The target was an AsnC family transcriptional regulator from Terracoccus luteus, possibly just one domain of the full protein.

Target sequence: MSRIDAVDRQILTELVGDARVSMRDLAARVHVSRANAYARVRRLIDDGVIERFTAQVAPEEVGLGTTAYVSMRIQQNSWQAVADHLSGVPGVEHIALCSGDFDVVALVRTRDTSHLRDLVLEDIRAVPGVVTTRTVVVLDEVRPVFGVGGAATAMANGAEPAPGS

The site was mostly helical, comprising Met23, Arg24, Arg34, Ala35, Tyr38, Ala39, Val41, Arg42, Ile45 and Asp46, with Ser33 and Ile50 to Phe53 in loops. The binder was an 86-residue miniprotein that met this surface with several strands, their loops and a helix.

Starting binder sequence: GKERIVKLEKMTITVARSEEDGKDYLAIEYRNQKSGNVWNPRYELEELDKKELREIMQELLKAVESEDEKERIIALFKSVIEEMEQ

Co-folded model of the target and the binder:
Amino acid sequence: MSRIDAVDRQILTELVGDARVSMRDLAARVHVSRANAYARVRRLIDDGVIERFTAQVAPEEVGLGTTAYVSMRIQQNSWQAVADHLSGVPGVEHIALCSGDFDVVALVRTRDTSHLRDLVLEDIRAVPGVVTTRTVVVLDEVRPVFGVGGAATAMANGAEPAPGS
Amino acid sequence: GKERIVKLEKMTITVARSEEDGKDYLAIEYRNQKSGNVWNPRYELEELDKKELREIMQELLKAVESEDEKERIIALFKSVIEEMEQ
């Protein structure tokens, strides 16, 4: 059970934009003491609201020039086993259980189309429980910043006025 | 002051002088054992007053259960506060 108040949402917004923000600046921006800011981030980590801190890497700059979505139909009751296998496959960045015509979609990044073919044939289709696959190569992508208090979430109208400092 | 490190089960508290800019800092590395998530914020000591240091200490004391760990936290913060009075 996660309880997120308006200050927590502001903290999350700041951290998503710049996780390296100082405790001084974070506390000032969200209008709490430095001790309270620390305690709130610690709680957000412990509650699983903040899952981890990481760097966002441009795949092409590290030689991963091919991106694809691989959709899968899987056997009944195979989700956990498929997810566990795929989680260990290098190049598999995201795995989702889906509604609709396909059961699972994976986002994969590989060096090139030859390596994509190999990953699909040897590391996805070979997984027990995977019945069929369909691969869609990504031609271009945009990765916007995650919106904590974004369009779908009602922002508190009573949220504090913008800080004056 | 010399580097002071208090290593606890869920956190490591460091008071030291940065080699990069020569400023004294307080760092509190927090480790979530279940997720493996590590967070290591730091404060510049010259920007903190005694009240803020006590507030930080109180939040850390809430995070630990061992009386031995609590005593080590208190001793560290007491030493920092005493240095500020010089």

All structures and binding effects described here were computed, and none was measured. Each step mutated the parent, meaning the best design up to that point, and was compared with it.

## Step 1: Tyr30Arg

The Tyr30Arg variant was predicted to be a much weaker binder than the parent. On the binder's third strand, Tyr30 had rested against target Arg42 and Asp46 and hydrogen bonded to the latter. The variant could not be placed on the target with confidence, so its contacts were unknown. Arginine might have paired with Asp46, but losing the ring and putting a positive charge beside target Arg42 probably cost more. The starting design remained the parent.

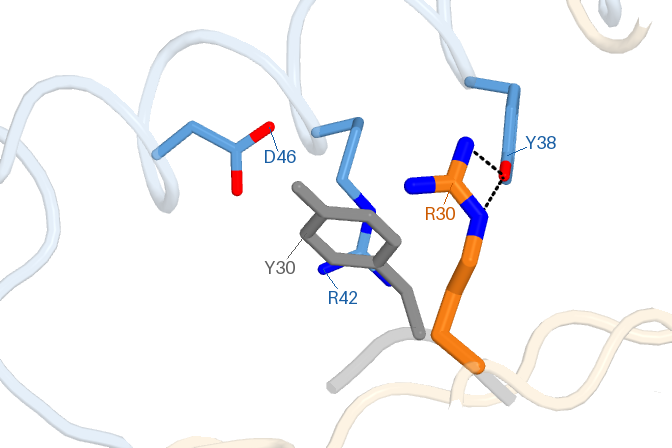
Tyr30Arg is shown near target Tyr38, Arg42 and Asp46, with the old side chain in gray, the new one in orange and target residues in blue. Throughout, dashed lines are the polar contacts of just the one model drawn; the text goes by what most predictions agree on, which may be fewer bonds.

## Step 2: Ile56Met

The Ile56Met variant showed essentially unchanged predicted binding. Ile56, on the binder's first helix, had touched target Ala35. The longer methionine kept that contact and reached target Tyr38, which also gained a hydrogen bond from the backbone of binder Ile28. Either nonpolar side chain seemed to suit the spot, and the mutation was not kept.

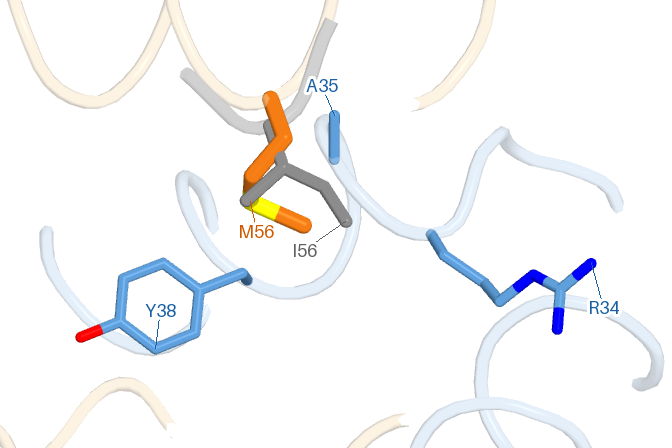
Ile56Met is shown with target Arg34, Ala35 and Tyr38.

## Step 3: Ile56Asp

Predicted binding after Ile56Asp was sharply reduced. Isoleucine had covered target Ala35, whereas the aspartate variant yielded no reliable bound arrangement. A short, charged side chain is costly to bury against a methyl group and may also have unsettled the binder's helix. Together with the methionine result, this suggested that the position needed to be hydrophobic. Ile56 stayed.

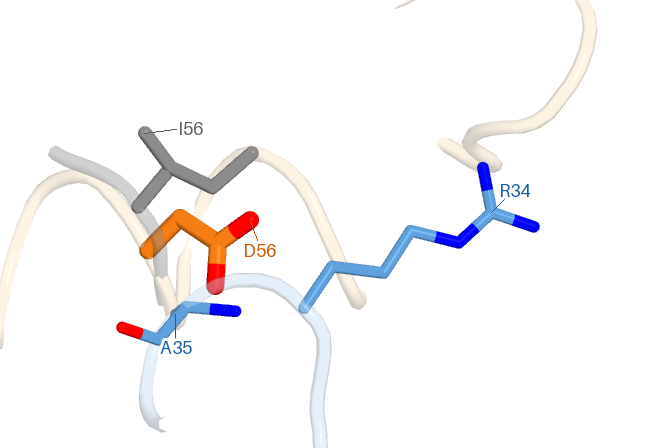
Ile56Asp is shown near target Arg34 and Ala35, with the variant superimposed on the parent's pose.

## Step 4: Leu60Met

Leu60Met was predicted to enhance affinity. Both the old and new side chains, one helical turn beyond binder position 56, lay against target Tyr38, and the neighboring binder Glu59 now touched that ring too. Methionine is unbranched and flexible, and its sulfur interacts well with aromatic rings, so it may have let the helix settle more closely around the tyrosine. This variant became the parent.

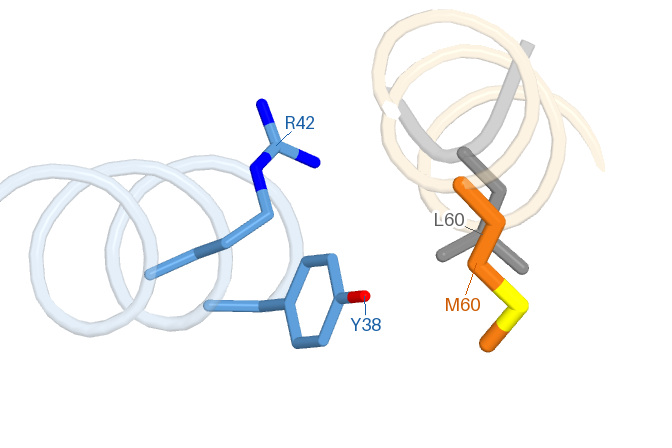
Leu60Met is shown with target Tyr38 and Arg42.

## Step 5: Ser35Thr + Tyr43Phe

The Ser35Thr + Tyr43Phe variant was a stronger binder than the parent in the predictions. Binder position 35, in a loop, only grazed target Glu51 before and after. On the fifth strand, Tyr43 had contacted target Met23 and Arg34 and hydrogen bonded to the Arg34 backbone. Phenylalanine gave up that bond, kept both packing partners and added target Tyr38.

A ring without a hydroxyl may have fitted better among these side chains, but neither mutation was tested alone, so the gain belonged to the pair. Both were carried forward.

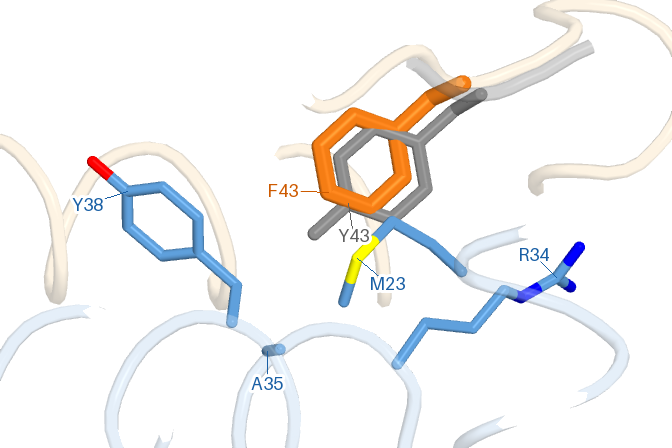
Tyr43Phe is shown with target Met23, Arg34, Ala35 and Tyr38.

## Step 6: Pro41Leu

The Pro41Leu variant showed far poorer predicted binding. Pro41, in a binder loop, had sat against target Met23 and Tyr38, and leucine touched the same residues, so the contacts did not explain the drop. Proline restricts the backbone and may have held the loop in a shape that positioned the nearby binder Trp39 and Phe43. Pro41 was retained.

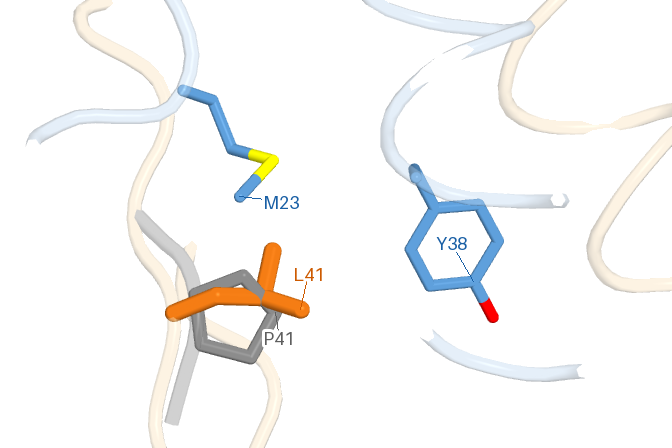
Pro41Leu is shown with target Met23 and Tyr38.

## Step 7: Asn37Val

Computed binding to the target improved after Asn37Val. In the parent, Asn37 on the fourth strand had contacted target Ile45, Glu51, Arg52 and Phe53. Valine kept only the hydrophobic partners, Ile45 and Phe53. Elsewhere, binder Glu52 gained packing against target Arg34, while binder Ile28 lost contact with target Tyr38 and binder Asn32 with target Ile45.

The improvement therefore came with fewer contacts. Valine probably matched the nonpolar patch better than an amide did, and its branched shape also favors strands. This variant became the parent.

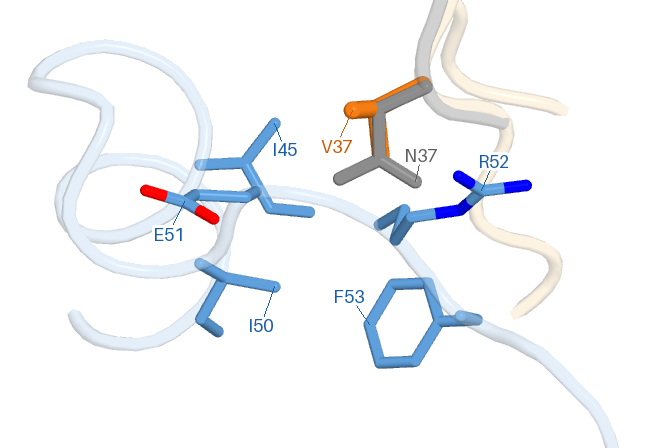
Asn37Val is shown with target Ile45, Ile50, Glu51, Arg52 and Phe53.

## Step 8: Val38Ile

Val38Ile was predicted to be neutral for affinity. Both side chains, on the binder's fourth strand, made only glancing contact with target Phe53, so the extra carbon apparently had little to bury against. Binder Glu52 stopped packing against target Arg34 at no evident cost. The parent was unchanged.

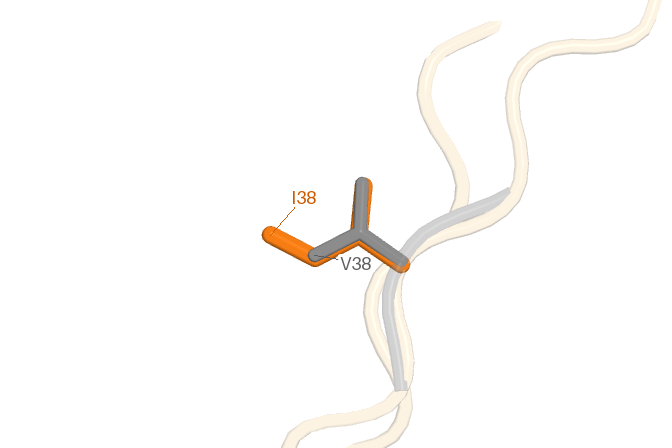
Val38Ile is shown with no target residue close enough to draw.

## Step 9: Ala27Gly + Val38Ile

The Ala27Gly + Val38Ile variant was about level with the parent in predicted binding. Binder position 27, on the third strand, had no persistent target contact as either residue, and Ile38, like the valine, only brushed target Phe53. Binder Ile28 regained its contact with target Tyr38 without a clear benefit. Glycine often destabilizes strands, but no penalty emerged here. Neither mutation was kept.

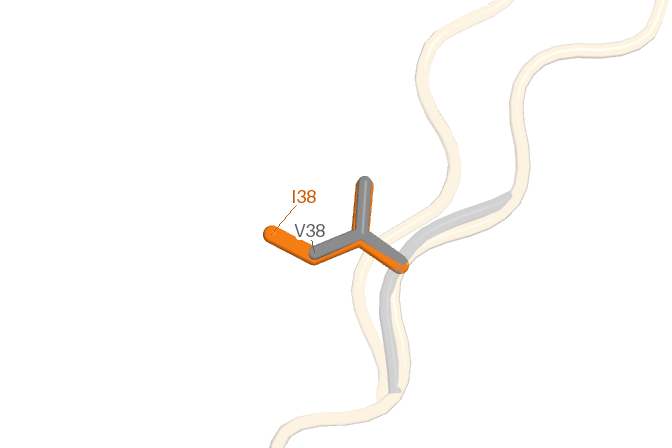
Val38Ile from the double mutant is shown with no target residue near enough to include.

## Step 10: Asn32Arg + Phe43Tyr

The Asn32Arg + Phe43Tyr variant showed much poorer modelled binding. Asn32, on the binder's third strand, had hydrogen bonded to target Asp46. Arginine lost that bond and lay against target Ile45, forming no salt bridge despite the nearby acid. Restoring binder Tyr43 recovered the hydrogen bond to the target Arg34 backbone but lost the contact with target Tyr38.

Binder Val37 gained contact with target Arg52, binder Glu59 formed a salt bridge with target Arg42, and binder Glu52 ceased packing on target Arg34. The arginine may have been too long to engage Asp46, though either mutation could have contributed to the loss. Both were discarded.

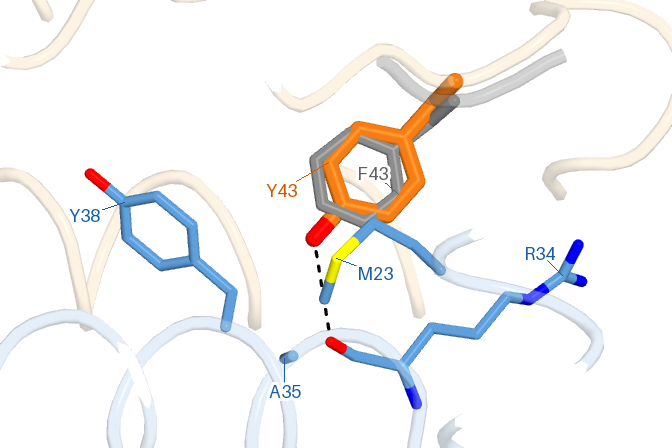
Phe43Tyr is shown with target Met23, Arg34, Ala35 and Tyr38.

## Step 11: Asn32Trp + Glu52Trp

After Asn32Trp + Glu52Trp, predicted binding fell steeply. Binder Trp32 preserved the hydrogen bond to target Asp46 and added packing against target Arg42 and Ile45. However, binder Tyr30 lost both its packing and its hydrogen bond with Asp46, making them with target Tyr38 instead. On the first helix, Trp52 still touched target Arg34 but could not replace the glutamate's salt bridge. Binder Phe43 also lost Arg34, while binder Ile28 gained target Tyr38.

Crowding around Tyr30 and the missing charge pair were both plausible causes, and this step could not separate them. The parent stood.

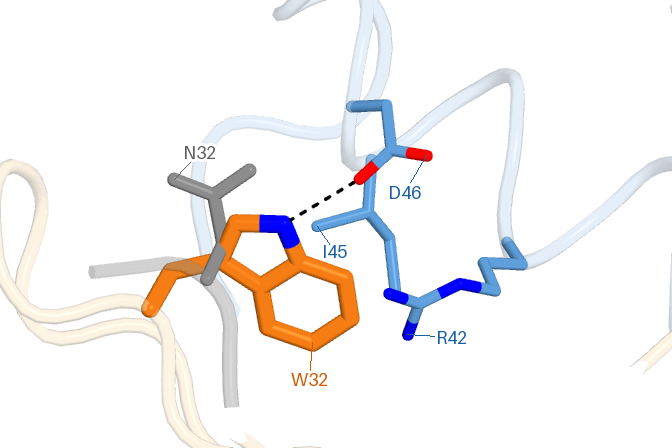
Asn32Trp is shown with target Arg42, Ile45 and Asp46.

## Step 12: Arg42Glu

Arg42Glu in the binder was computed to be affinity-neutral. This fifth-strand position hardly reached target Met23 with either side chain, and binder Glu52 again lost its packing on target Arg34. Although the site was rich in arginines, the charge reversal probably lay too far from them to help. It was not adopted.

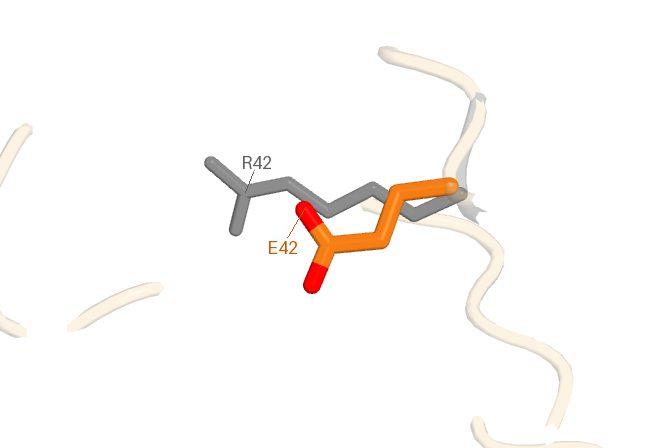
Binder Arg42Glu is shown with no target residue close enough to draw.

## Step 13: Lys7Arg

The Lys7Arg variant was expected to bind about as well as the parent. Neither residue, on the binder's first strand, made lasting contact with the target. The swap conserved a positive charge outside the interface, which probably explained its lack of effect. Lys7 stayed.

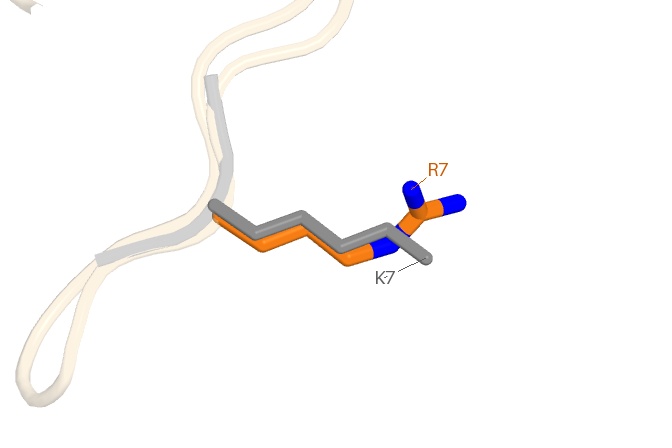
Lys7Arg is shown without target residues, as none was near enough.

## Step 14: Ile13Leu

The Ile13Leu variant showed little change in predicted binding. Position 13, on the binder's second strand, had no consistent target contact before or after. Leucine has the same size and nonpolar character as isoleucine, and the fold apparently accepted either. The mutation was not carried forward.

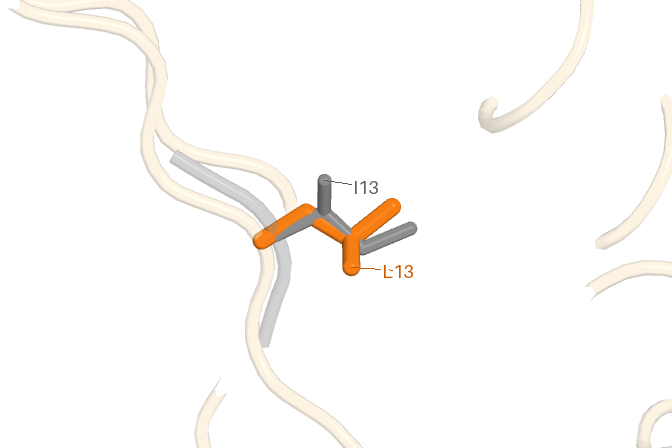
Ile13Leu is shown with no target residue within drawing range.

## Step 15: Asn32Tyr

Modelled binding after Asn32Tyr was greatly reduced. Tyrosine kept the asparagine's hydrogen bond to target Asp46 and added contact with target Ile45. As in the Trp32 variant, binder Tyr30 left Asp46 to pack against and hydrogen bond with target Tyr38. Binder Val37 gained target Arg52, and binder Glu52 lost its packing on target Arg34.

This single mutation showed that a change at position 32 alone could do the damage. A bulky ring there seemed to displace Tyr30, whereas the compact asparagine let both residues share Asp46. The parent was retained.

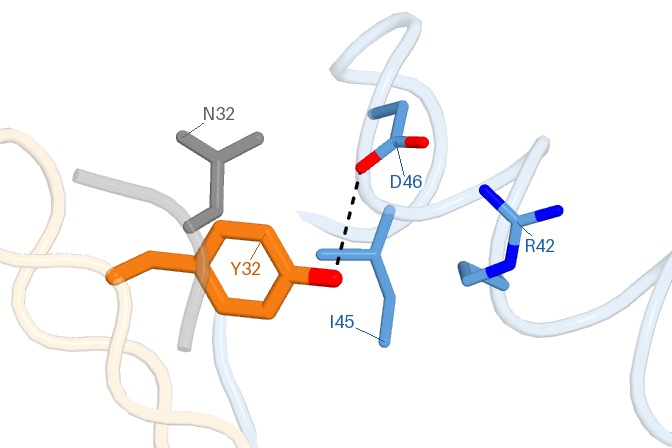
Asn32Tyr is shown with target Arg42, Ile45 and Asp46.

## The final design

The best design came from step 7 and carried Ser35Thr + Asn37Val + Tyr43Phe + Leu60Met. It was predicted to bind far better than the start, with a confidently modelled interface.

Final binder sequence: GKERIVKLEKMTITVARSEEDGKDYLAIEYRNQKTGVVWNPRFELEELDKKELREIMQEMLKAVESEDEKERIIALFKSVIEEMEQ

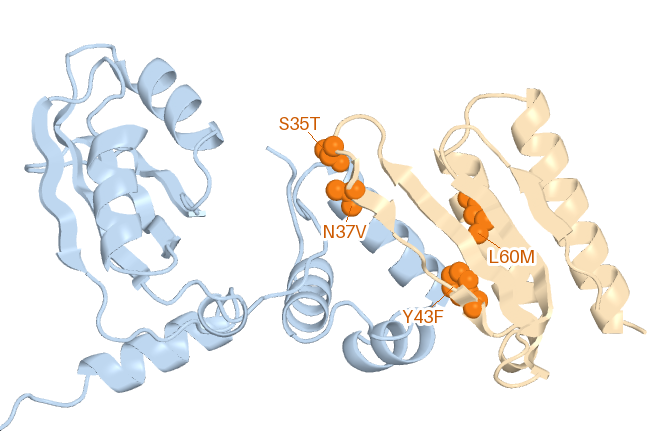
The final complex is shown with the target in pale blue, the binder in pale orange and side chains that differ from the start as orange spheres.

## What the target wanted from a binder

The predictions favored nonpolar cover for target Met23, Ala35, Tyr38, Ile45 and Phe53. Binder Trp39, never mutated, spanned much of this surface. Around it, the preferred residues were valine at 37, proline at 41, methionine at 60 and isoleucine or methionine at 56. Phenylalanine at 43 was favored too, though it was introduced only together with Thr35.

At the polar edges, the models favored binder Tyr30 and a compact Asn32, both hydrogen bonded to target Asp46. Binder Glu47 formed salt bridges with target Arg24 and Arg34, and binder Glu52 with Arg34, although neither acid was tested alone.

The changes to avoid were arginine at binder position 30, aspartate at 56, leucine at 41 and large side chains at 32, even those that added contacts. Mutations at the outlying binder positions 7, 13, 27, 38 and 42 made little predicted difference.